User: The target is a carrier domain-containing protein from Gammaproteobacteria.

Target sequence: MDDLLEQQLKQLLIRECDKEDDIDWQSIADDEPLFGAKSRVQMDSLDALQVSLALQQHYGVRIEGAKDGRKILASIADIAAFIRSQQ

Starting binder: SLIEDRERRADRLREHLREELSKYKDAKELKKRFRDIKDLFLDALEEEIEEIIEEHPDDGEELEELVEEILDLYWRTMKSMFDVIEEKIEELER

Reply: Every structure and effect discussed here comes from computation, not measurement.

User: With the starting binder as the template, could L45A/E48M boost predicted binding in the first trial?

Reply: No, it likely reduces binding sharply. In the template, binder Leu45 hydrogen-bonds to target Ser45 through its backbone, while binder Glu48 bonds to both the backbone and side chain of that serine. Methionine removes a negative charge near target Asp44, but cannot replace the carboxylate's hydrogen bonds. That loss may matter, though the variant has no reliable pose to inspect.

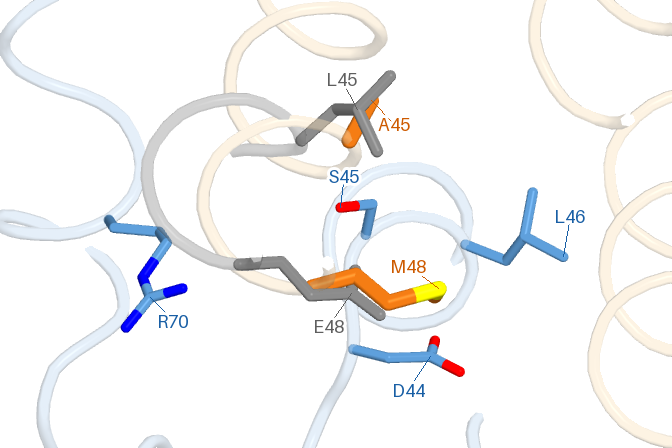
L45A/E48M, overlaid on the template's pose, with old side chains gray, new ones orange, and target Asp44, Ser45, Leu46 and Arg70 blue. Each close-up shows one of several predicted models, with close polar atoms joined by dashes; a bond that most other predictions lack is treated as absent in the text.

User: Does R9N/E20L retain, exceed or fall short of the template's predicted binding?

Reply: It falls far short. Binder Arg9 forms salt bridges with target Asp44 and Asp47 and rests against Leu46, whereas binder Glu20 only grazes target Leu53 and Gln56. The variant's placement is uncertain, but a short, neutral asparagine would presumably leave the acidic pair without its partner.

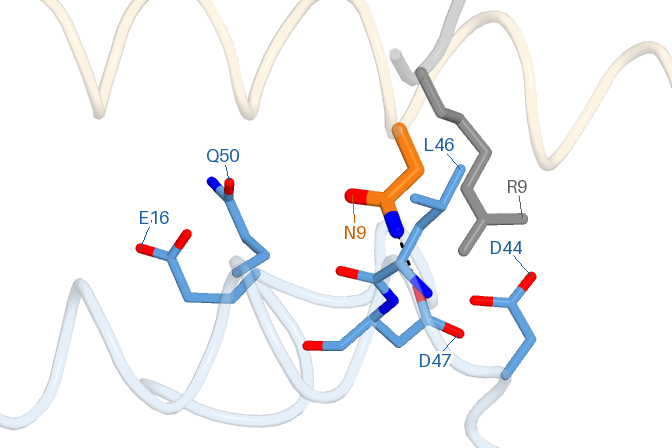
R9N with target Glu16, Asp44, Leu46, Asp47 and Gln50.

User: True or false: H16W/D39S changes predicted binding very little.

Reply: False; it deteriorates greatly. Binder His16 lies against target Leu53, and binder Asp39 against target Ala66. Tryptophan may be too bulky here, but without a dependable pose, its effect cannot be separated from the serine's.

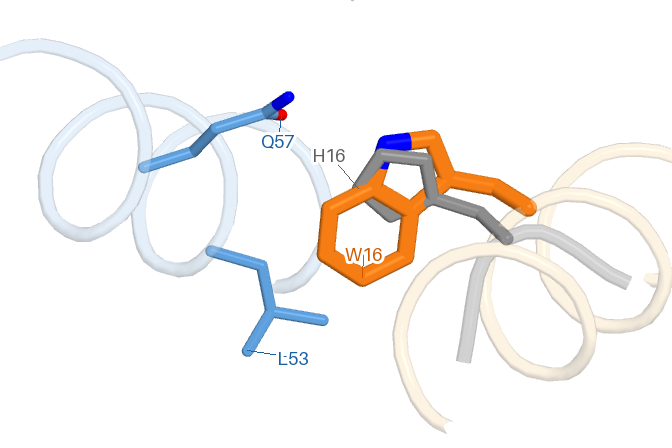
H16W with target Leu53 and Gln57.

User: Could E20V/I37V strengthen binding?

Reply: No, binding is predicted to be much weaker. Ile37, on the binder's second helix, touches target Leu49, and valine shortens that hydrophobic side chain by a carbon. Binder Glu20 makes little contact, but valine is less suited to a helix. Either could contribute, and the complex is too uncertain to decide.

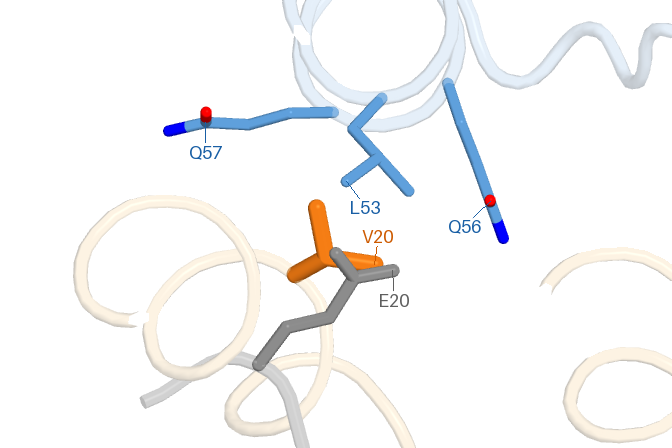
E20V with target Leu53, Gln56 and Gln57.

User: Does L40I/D43A match, beat or trail the template?

Reply: It trails in predicted binding. Binder Leu40 contacts target Gly69, while its isoleucine replacement meets Ser52 and Ile63. Binder Ala43 keeps the aspartate's contact with target Ala66, and binder His16 gains a hydrogen bond to target Glu16. These contacts do not readily explain the decline.

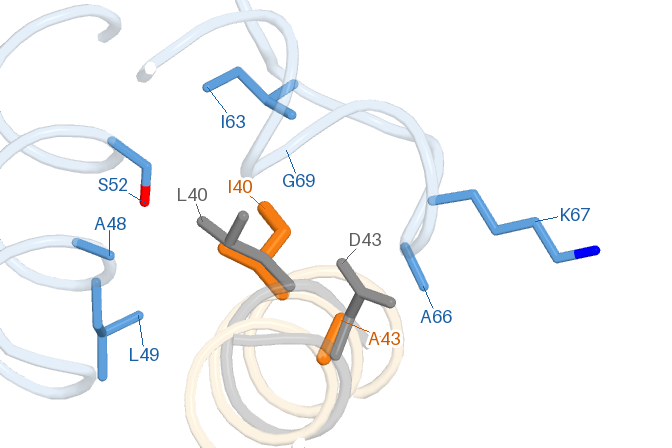
L40I/D43A with target Ser52, Ile63, Ala66 and Gly69.

User: True or false: D36S/E51K leaves binding about level.

Reply: False; modelled binding drops steeply. Serine would relieve the repulsion between binder Asp36 and target Glu64. However, binder Glu51 forms a salt bridge with target Arg70, and lysine would set two positive charges together. That reversal is a plausible cause, although no clear pose emerges.

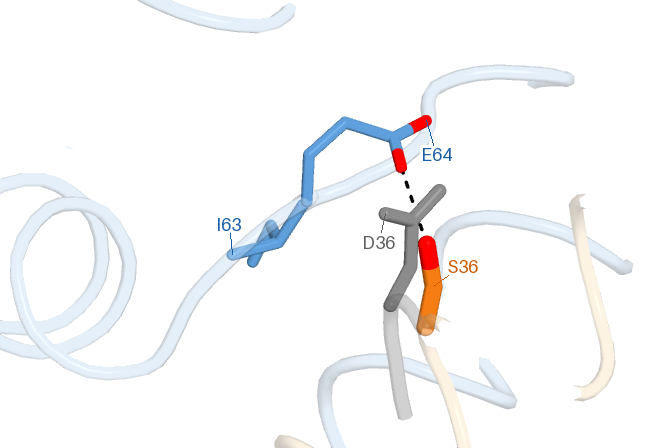
D36S with target Ile63 and Glu64.

User: Could E51H/Y74T improve affinity?

Reply: No, it likely lowers affinity a great deal. A mostly neutral histidine is a poor substitute for binder Glu51 opposite target Arg70. On the binder's third helix, Tyr74 covers target Ser45 and Leu46, which threonine may not reach. Both are inferences from the template, since the variant cannot be placed reliably.

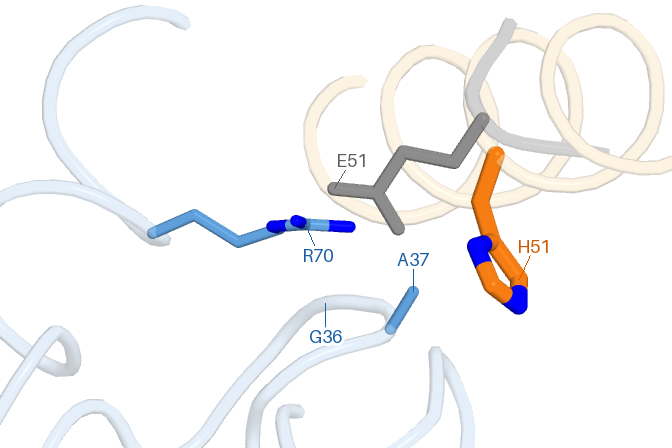
E51H, overlaid on the template's pose, with target Gly36, Ala37 and Arg70.

User: Determine whether R9K/D43Y retains, exceeds or falls short of the template's binding.

Reply: It is predicted to fall far short. Lysine keeps the charge of binder Arg9 but lacks the broad guanidinium group that suits bridging target Asp44 and Asp47. Tyrosine adds bulk where binder Asp43 meets target Ala66. With the pose unresolved, neither mutation can be singled out.

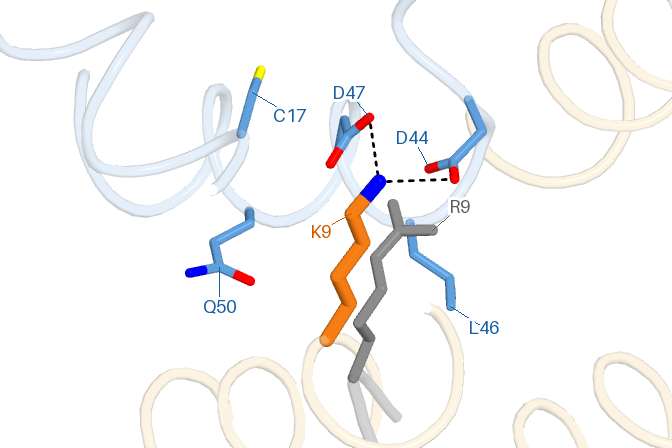
R9K with target Cys17, Asp44, Leu46, Asp47 and Gln50.

User: True or false: Y24W/E48S makes little difference.

Reply: False; computed binding is far worse. Tyr24, in a binder loop, hydrogen-bonds to target Arg62, and tryptophan lacks its hydroxyl. Serine is probably too short to reproduce the bonds from binder Glu48 to target Ser45. As with L45A/E48M, no convincing complex forms, which suggests that Glu48 matters without isolating it.

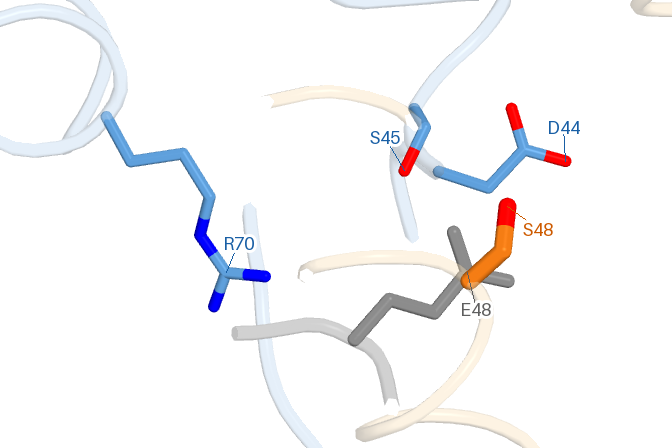
E48S, overlaid on the template's pose, with target Asp44, Ser45 and Arg70.

User: Could L13A/E55W tighten binding?

Reply: No, it likely weakens binding severely. Leu13, on the binder's first helix, sits against target Leu49 and Gln50, where alanine could leave a cavity. Binder Glu55 only brushes target Ala37, and the variant's position is too doubtful to say what tryptophan does there.

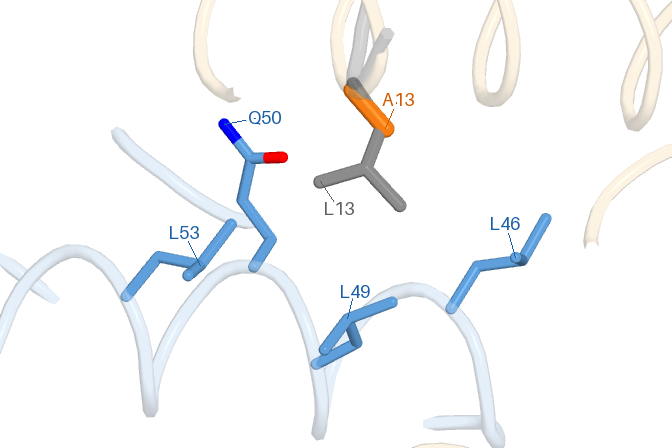
L13A, overlaid on the template's pose, with target Leu46, Leu49, Gln50 and Leu53.

User: Does H16N/K23L retain, exceed or fall short of the template's predicted binding?

Reply: It exceeds it and becomes the template. Binder position 16 trades histidine's contact with target Leu53 for an asparagine hydrogen bond to Gln50. Binder Lys23 has no consistent partner, whereas leucine there leans on target Gln56. Binder Arg12 and Arg33 also gain hydrogen bonds to the backbones of target Arg15 and Ser52, respectively, and binder Tyr24 settles against target Arg62. A compact amide and extra packing may both help.

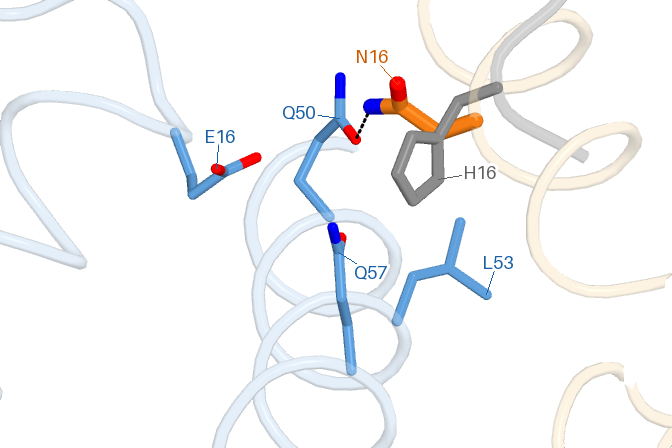
H16N with target Glu16, Gln50, Leu53 and Gln57.

User: True or false: against this new template, L13S/L23Y changes binding very little.

Reply: False; predicted binding deteriorates sharply. Binder Leu13 nestles among target Leu46, Leu49 and Gln50, a largely hydrophobic setting ill suited to a small polar serine. Tyrosine also enlarges binder Leu23 beside target Gln56. There is no trustworthy pose, but this trial and L13A/E55W both suggest that shrinking Leu13 is costly.

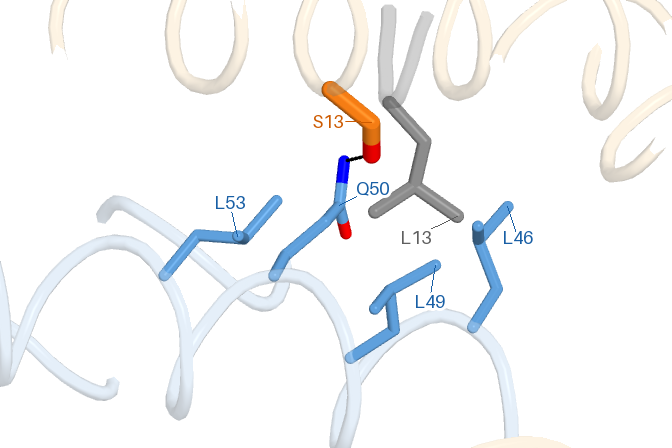
L13S with target Leu46, Leu49, Gln50 and Leu53.

User: Could D39T/L42E boost binding?

Reply: Yes, it likely does, and it becomes the template. Binder Asp39 rests on target Ala66, while threonine only skims Gly65. Binder position 42 has no lasting target contact as leucine or glutamate. Elsewhere, binder Ile37 and Phe41 regain contact with target Leu49 and Leu46, respectively, while binder Arg12 loses a bond to the backbone of target Glu16 and binder Glu55 leaves target Ala37. The benefit may be indirect, as the mutated residues' own contacts do not explain it.

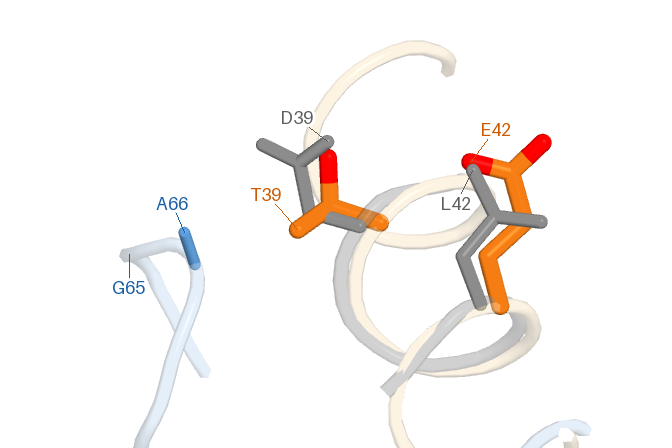
D39T/L42E with target Gly65 and Ala66.

User: Does L17V/E51D match, beat or trail the template?

Reply: It trails in modelled binding. Binder Leu17 presses against target Leu53, which valine hardly reaches. Binder Asp51 preserves the glutamate's salt bridge with target Arg70. Binder Glu55 recovers its contact with target Ala37, but binder Leu73 loses target Leu46. Thinner coverage of the target's leucines may account for the drop.

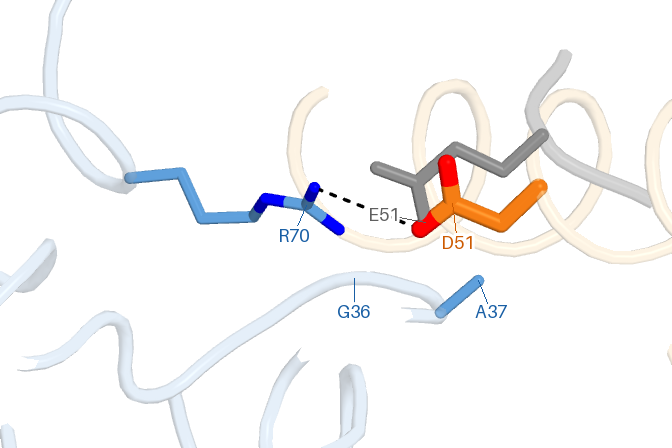
E51D with target Gly36, Ala37 and Arg70.

User: True or false: D36E/T39D leaves binding nearly unchanged.

Reply: False; predicted binding improves, making this the template. Binder Asp36 sits near the like charge of target Glu64, whereas the longer glutamate forms a salt bridge with target Arg62. Binder position 39 returns to aspartate, swapping a faint contact with target Gly65 for one with Ala66. Binder Leu13 picks up target Leu46, and binder Asp43 picks up target Ala66 and Lys67, though binder Tyr24, Arg33 and Met81 each lose a contact. Exchanging repulsion for attraction is a reasonable explanation, but the reversion may contribute too.

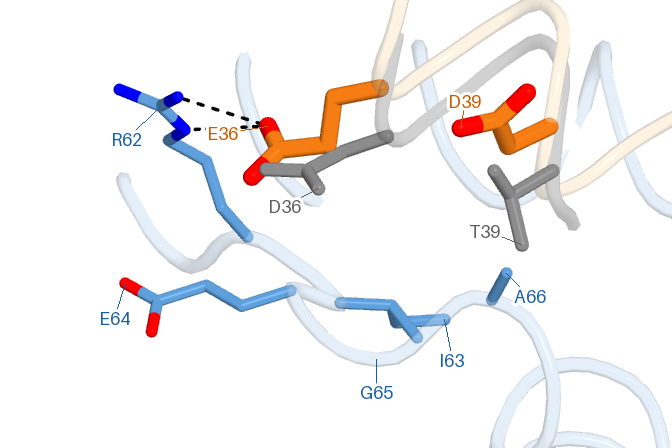
D36E/T39D with target Arg62, Ile63, Glu64, Gly65 and Ala66.

User: Could L13F/L73P raise affinity?

Reply: No, expected affinity falls a long way. Phenylalanine at binder position 13 keeps target Leu49 and Gln50 but exchanges Leu46 for Leu53. Proline gives up binder Leu73's contact with target Leu46 and may distort the third helix. Binder Glu19, Ile37 and Leu40 also lose target Gln57, Leu49 and Ile63, respectively, suggesting a wider disturbance.

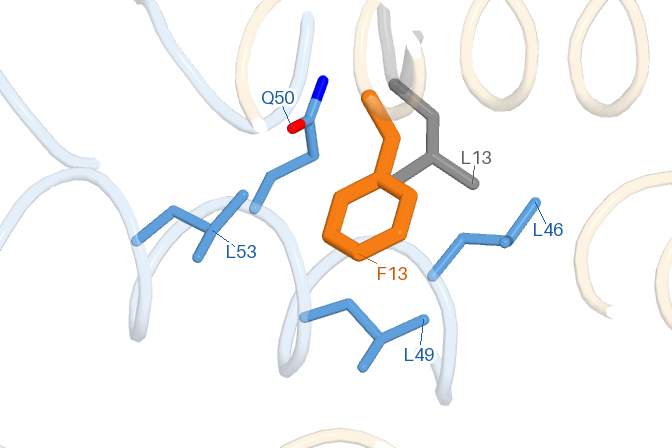
L13F with target Leu46, Leu49, Gln50 and Leu53.

User: Does R18Q/F41H retain, exceed or fall short of the template's predicted binding?

Reply: It falls far short. Neither residue at binder position 18 steadily engages the target. Binder Phe41 covers target Ser45, Leu46 and Leu49, while the more polar histidine misses Leu46. Binder Arg6 gains contacts with target Asp44, Ser45 and Leu46, but binder Leu13, Glu19 and Glu20 lose target Leu46, Gln57 and Leu53, respectively. Poorer hydrophobic packing may be responsible, though R18Q could also play a part.

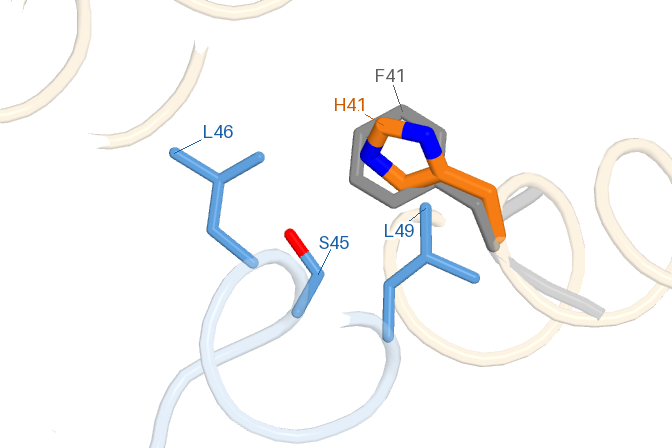
F41H with target Ser45, Leu46 and Leu49.

User: Which design is best overall?

Reply: It is the template produced by D36E/T39D, with a confidently modelled interface and far better predicted binding than the start. Because position 39 reverts, its net mutations are H16N/K23L/D36E/L42E.

Final binder: SLIEDRERRADRLRENLREELSLYKDAKELKKRFREIKDLFEDALEEEIEEIIEEHPDDGEELEELVEEILDLYWRTMKSMFDVIEEKIEELER

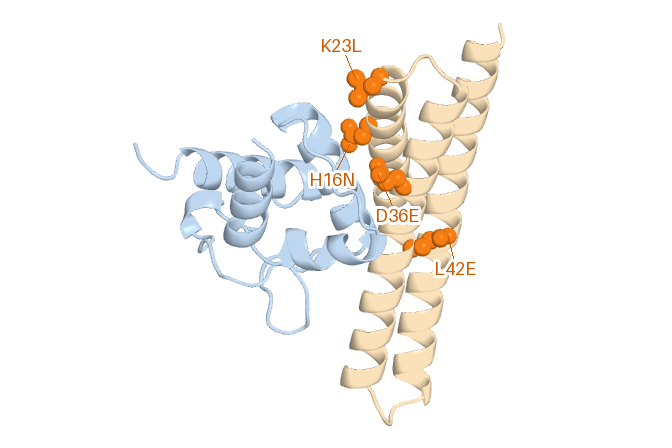
The whole final complex, with the target pale blue, the binder pale orange, and side chains that differ from the start as orange spheres.

User: What does this target want from a binder?

Reply: The predictions favor hydrophobic cover over target Leu46, Leu49 and Leu53, supplied by binder Leu13, Ile37, Phe41 and Leu73, with binder Leu40 against target Ser52, Ile63 and Gly69.

Around that patch, they favor complementary charges: binder Arg9 for target Asp44 and Asp47, binder Glu36 for target Arg62, and binder Glu47 and Glu51 for target Arg70. Hydrogen bonds complete the fit, from binder Glu48 to target Ser45, from binder Tyr24 to target Arg62, and from binder Asn16, whose partner in the final complex is target Glu16.

They disfavor variants that shrink the binder's hydrophobic side chains, enlarge Leu13, make Phe41 polar, replace Arg9 or Glu48, remove the negative charge at position 51 or put proline in the third helix. Since the mutations come in pairs, each preference at a single position remains an inference.